# Side-chain swaps in a minibinder against a Bacillus lipoprotein

The starting design was a 68-residue minibinder that laid two helices against a Bacillus lipoprotein.

Target sequence: MTRTIWTCLFMLLLATSLCACQSVQQFESKRPSAEEVLALDEQADLFQWGKTVYEANVDWTHQLTVTKDQQLGVIQKTAAKHFHHGTATHLKKGTAIYSVKERNDLLIAELNGQIIIYAAHAEG

Starting binder: QLLEARLNAEDEEDFYYYYQRYRASLRRQIRRAQGNRAQRRYYRRRLRRVELRYRRFLLYIRLRRAAA

All structures and outcomes here came from computer prediction, not laboratory measurement.

In the binder's first helix, F15, Y18, Y19 and Y22 covered the target's E36, V37, A39 and L40, while R21 formed a salt bridge with target E36. In the second, Q39, Y42 and Y43 gathered around target W60, and R45, R46 and R53 paired with acidic target residues.

Each variant was built from, and compared with, the best design so far, called the parent. Residues below are the binder's unless marked as the target's.

## Y17N, Q29Y, Y42V

The predicted grip of this variant loosened. Q29 had hydrogen-bonded to the backbone of target A120, and Y42 had rested on target V58, D59 and W60. The variant could not be placed reliably, so its new contacts were unknown.

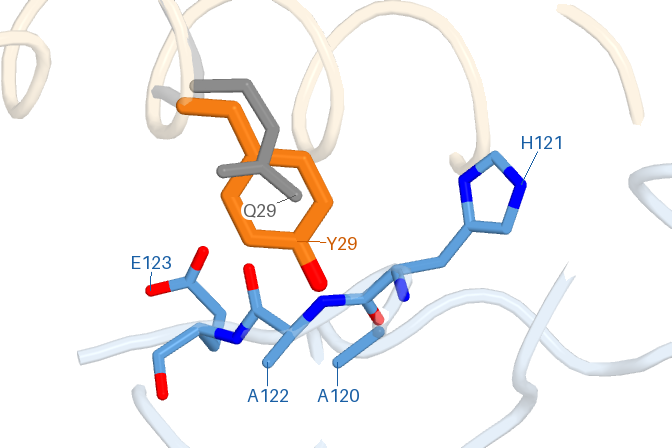
Q29Y overlaid on the parent's pose near target A120 to E123, with the old side chain gray, the new orange and target residues blue. Here and below, any dashes link polar atoms that lie close in one sampled model; the text follows the consensus of the predictions, so the two can differ.

## Y19R, Q29A, Y42H

Predicted binding underperformed the parent's. Again no dependable pose emerged. Y19 had leaned on target L40, and a charged arginine may suit that greasy surface poorly.

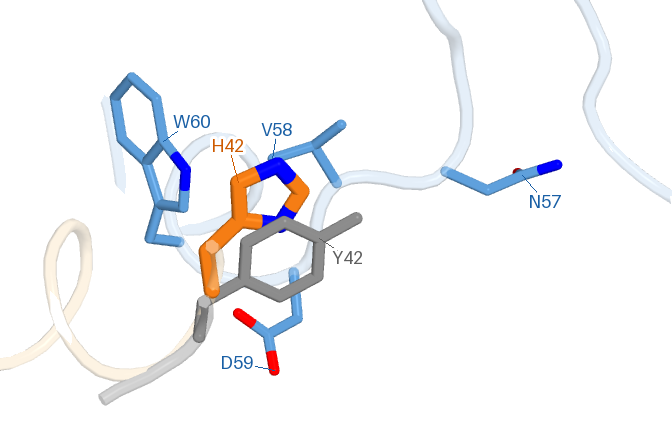
Y42H overlaid on the parent's pose near target V58, D59 and W60.

## L3F, L7V, A38V

Introducing these swaps left predicted affinity about level. Loop positions 3 and 7 made no lasting contact either way. In the second helix, V38 settled against target W60, which alanine had only grazed, without evident benefit.

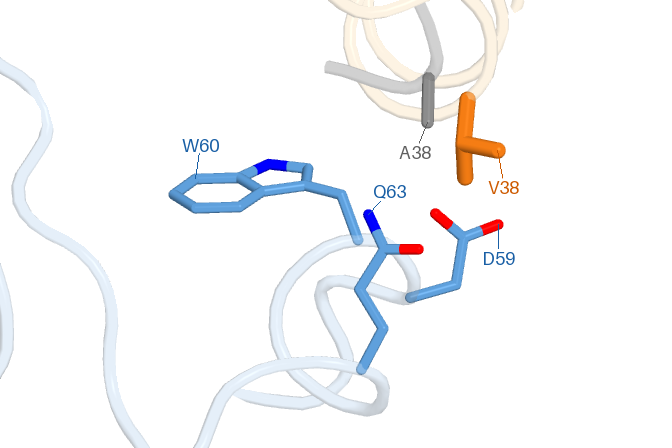
A38V beside target D59, W60 and Q63.

## R6L, Y19L, A38F

The modelled verdict was destabilizing for binding, and the pose was uncertain. Loop residue R6 had not engaged the target, so suspicion fell on losing Y19's ring over target L40 or adding bulk near target W60.

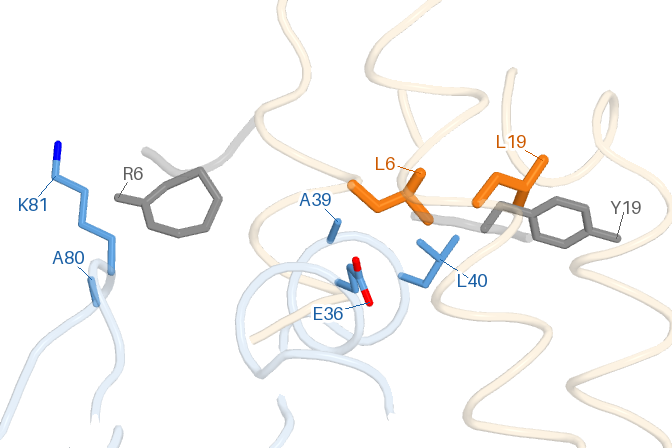
R6L and Y19L overlaid on the parent's pose, with target E36, A39, L40, A80 and K81.

## L7M, S25W, R49K

This variant was classed as strongly affinity-enhancing in prediction and became the parent. In the first helix, S25 had touched only target P32. W25 spread across target R31, P32 and H121 and hydrogen-bonded to the backbone of target A122.

In the second helix, K49 gained a salt bridge to target D41 that arginine had not made, while M7 remained uninvolved. R28 also reached target G124. The broad indole plausibly supplied much of the gain, though it was not tested alone.

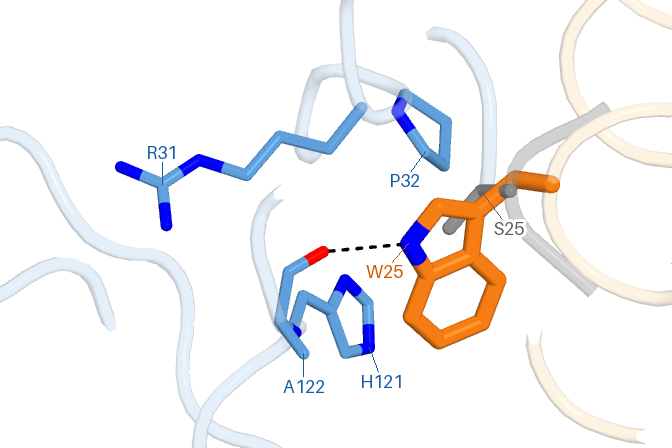
S25W among target R31, P32, H121 and A122.

## Y18L, Y42M, K49N

The modelled grip loosened sharply, leaving no trustworthy pose. The swaps removed rings from beside target E36 and W60, along with the charge that paired with target D41. Their separate costs could not be distinguished.

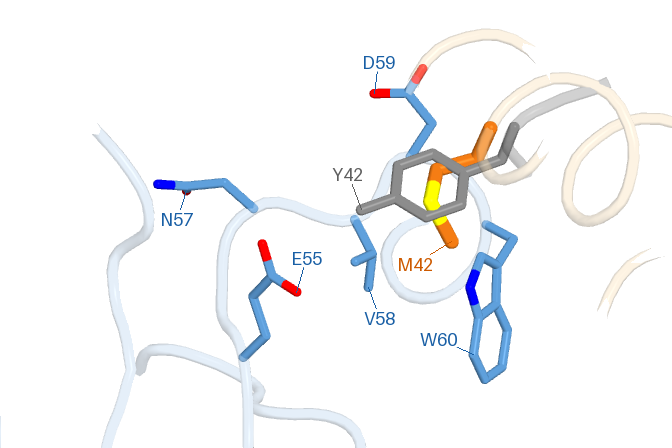
Y42M near target V58, D59 and W60.

## Y18N, A38Y, R53N

Predicted binding fell far short of the parent's. N18 kept target E36 but lost target A39, and Y38 met target Q63. N53 traded a salt bridge with target E42 and packing against target L40 for a hydrogen bond to that leucine's backbone, perhaps a poor exchange.

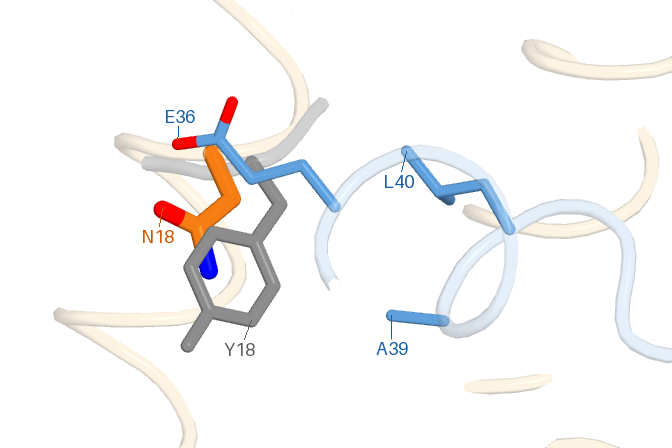
Y18N beside target E36, A39 and L40.

## Y17E, Y22I, R46N

Introducing these swaps lowered predicted affinity. E17 abandoned target F27, and I22 touched target E36 instead of target V37. Short, neutral N46 lost arginine's salt bridges to target D41 and E55, leaving that acidic patch less well matched.

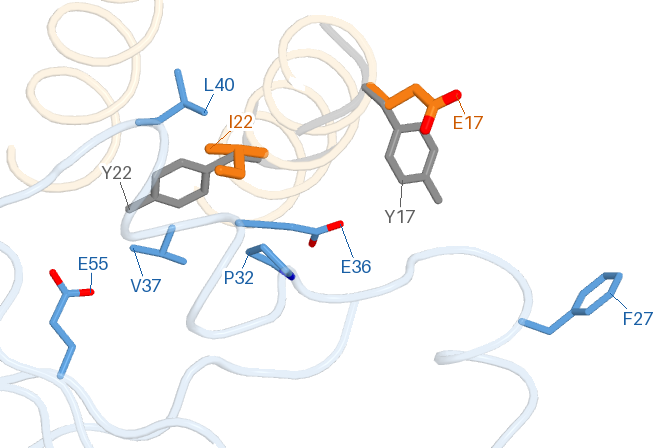
Y22I and Y17E with target F27, P32, E36, V37 and L40.

## Y18N, Q29E, R45L

The computed effect on binding was destabilizing. N18 hydrogen-bonded to the backbone of target E36 but again lost target A39. L45 gave up the salt bridge to target D59, and E29, like glutamine, only brushed target A122. Losing the ion pair may have mattered.

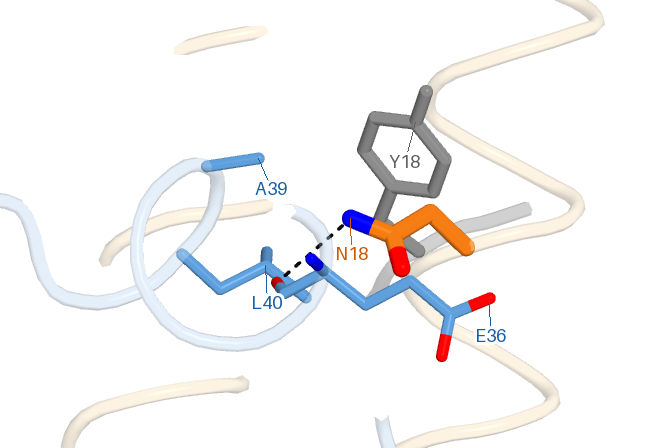
Y18N near target E36, A39 and L40.

## Y18M, Q29D, A38S

Prediction classed this variant as strongly affinity-reducing. M18 kept tyrosine's partners, target E36 and A39, while D29 and S38 stayed peripheral. Packing slipped between R21 and target E36 and between Y43 and target W60, but the contacts hardly explained so large a drop.

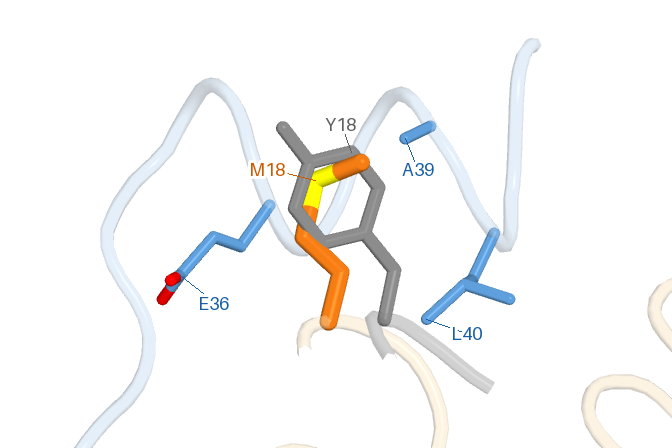
Y18M beside target E36, A39 and L40.

## R28K, R32E, R46W

The predicted grip loosened greatly. K28 and E32 lost the arginines' hydrogen bonds to the backbone of target G124 and E123, respectively. W46 exchanged its salt bridges for contact with target P32, V37 and H121. The binder shifted and F15 left target A39 and L40, suggesting that new packing came at the expense of the old fit.

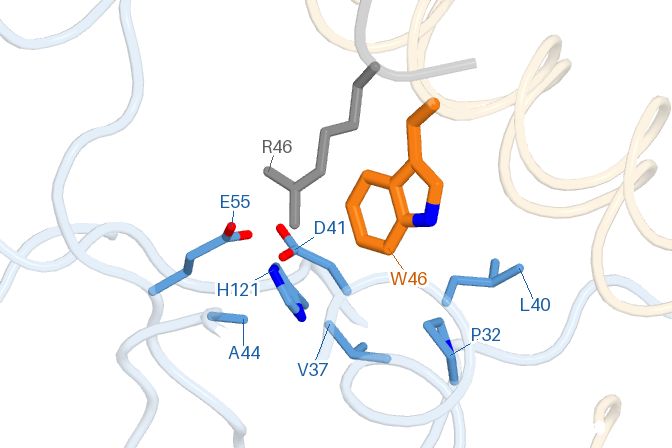
R46W with target P32, V37, D41, E55 and H121.

## R32Q, Q39Y, Y43F

Computed binding trailed the parent's. Q32 lost the hydrogen bond to the backbone of target E123. Y39 kept contact with target W60, but F43 only skimmed it, hinting that tyrosine's hydroxyl helped seat the ring.

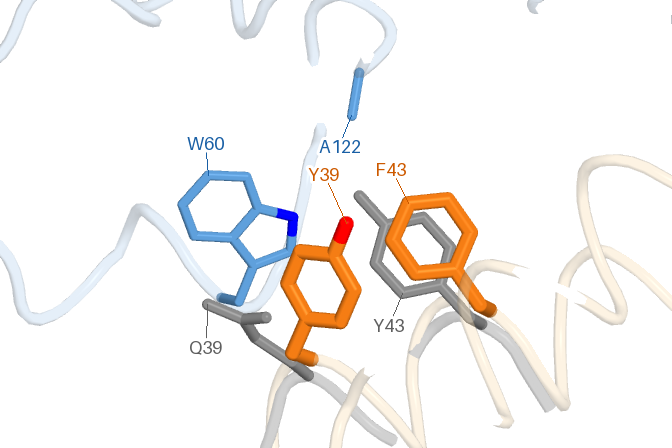
Q39Y and Y43F with target W60 and A122.

## N8T, Q20N, Q39R

Introducing these swaps kept predicted affinity roughly unchanged. Positions 8 and 20 had no stable contacts before or after. R39 lay against target W60 as glutamine had, and its positive charge seemed tolerated near target R103.

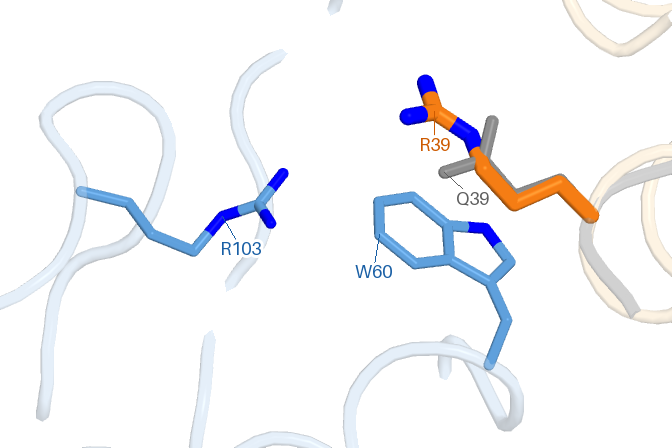
Q39R with target W60 and R103.

## Y22F, R28Q, V50E

The predicted verdict was destabilizing for binding. F22 preserved tyrosine's packing, but Q28 lost the hydrogen bond to the backbone of target G124. Where V50 had touched target L40, E50 put a negative charge near target D41, a likely source of repulsion.

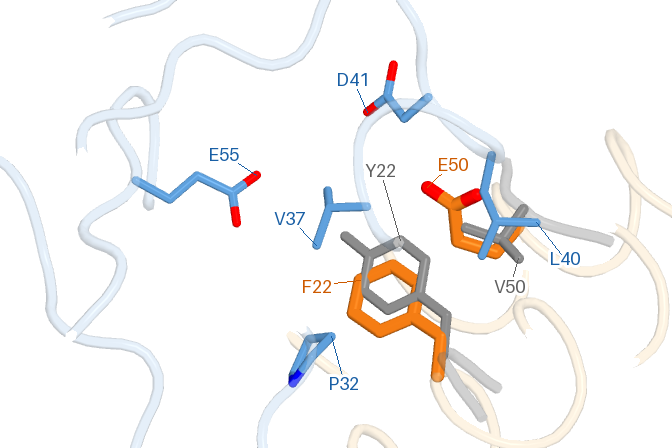
Y22F and V50E with target P32, V37, L40 and D41.

## Y22L, W25N, Q29M

This variant fell in the strongly affinity-reducing class by prediction. L22 lost target P32, and M29 stayed marginal. N25 hydrogen-bonded to target H121 but no longer covered target R31. The pose moved and R28 left target G124, consistent with the large rings having braced this region.

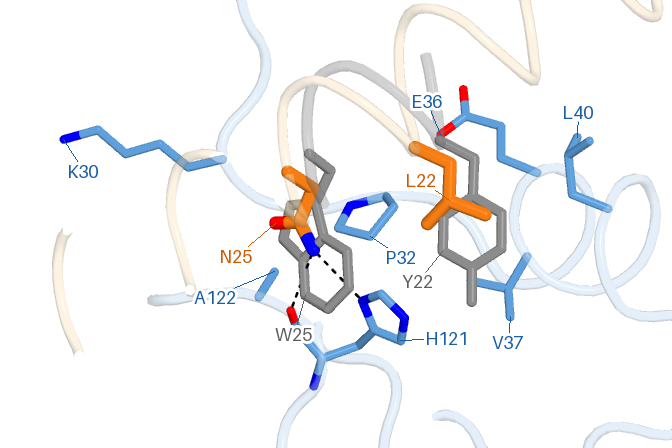
W25N and Y22L with target P32, V37, L40, H121 and A122.

## Y18A, Q39R, Y42H

The predicted grip tightened, and this variant became the parent. A18 retained target E36 but lost target A39, and R39 still lay against target W60. H42 kept tyrosine's contacts with target V58, D59 and W60 and added a hydrogen bond to the backbone of target D59. Elsewhere, R32 gained target G124, while R46 lost target D41.

Histidine's ring can both stack and hydrogen-bond, making it an appealing explanation. However, Y42H had also appeared in a losing variant, and no swap here was isolated.

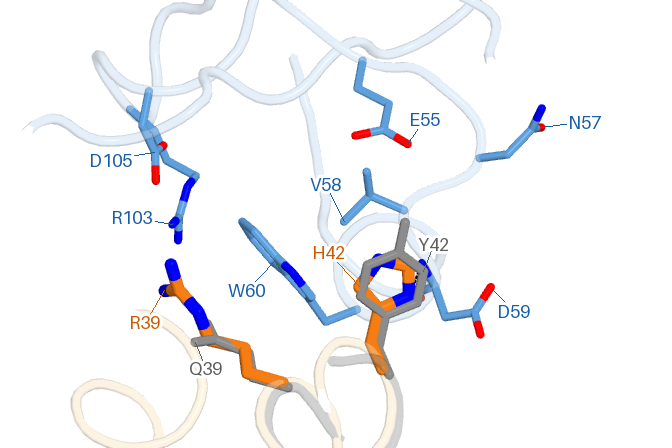
Y42H and Q39R with target V58, D59, W60 and R103.

## Q1K, Y22W, Y43W

Predicted binding underperformed the parent's, although R46 regained target D41. Position 1 stayed clear of the target, and W22 kept tyrosine's partners. W43 lost the hydrogen bond and close packing with target W60, possibly because the larger ring fitted poorly.

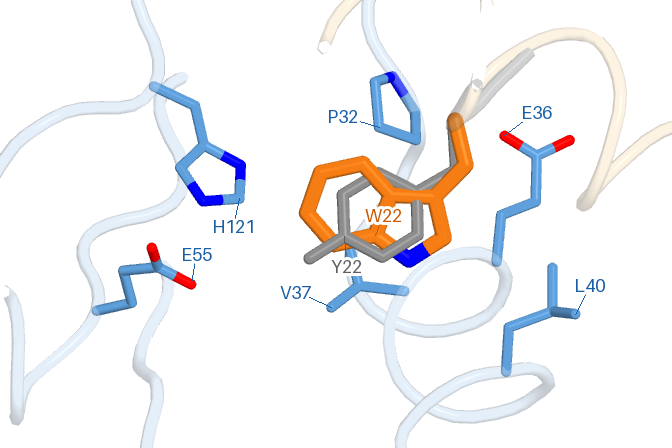
Y22W near target P32, V37 and L40.

## The resulting design

The best design carried L7M, Y18A, S25W, Q39R, Y42H and R49K. Its interface was confidently modelled, and its predicted binding was far better than the start's.

Final binder: QLLEARMNAEDEEDFYYAYQRYRAWLRRQIRRAQGNRARRRHYRRRLRKVELRYRRFLLYIRLRRAAA

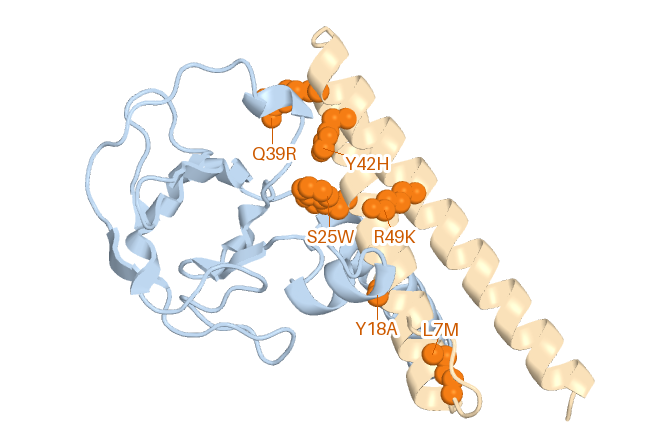
The final complex, with the target pale blue, the binder pale orange and changed side chains as orange spheres.

## What this target wants from a binder

Because swaps came in groups, these preferences are inferences. The predictions favored tryptophan at 25, spanning target R31, P32 and H121, and a hydrophobic cover for target L40 from F15, Y19, Y22 and V50. Alanine sufficed at 18. Around target W60, they favored tyrosine at 43 and a ring capable of hydrogen bonding at 42.

They also favored long, positive side chains: R21, R45, R46 and K49 facing target E36, D59, E55 and D41, respectively, R28 and R32 bonding to the backbone at the target's C-terminal end, and R53 lying against target L40.

Changes to avoid, by the same predictions, included removing those charges, placing an acid at 50, shrinking W25, and replacing Y22 or Y43, even with other aromatics.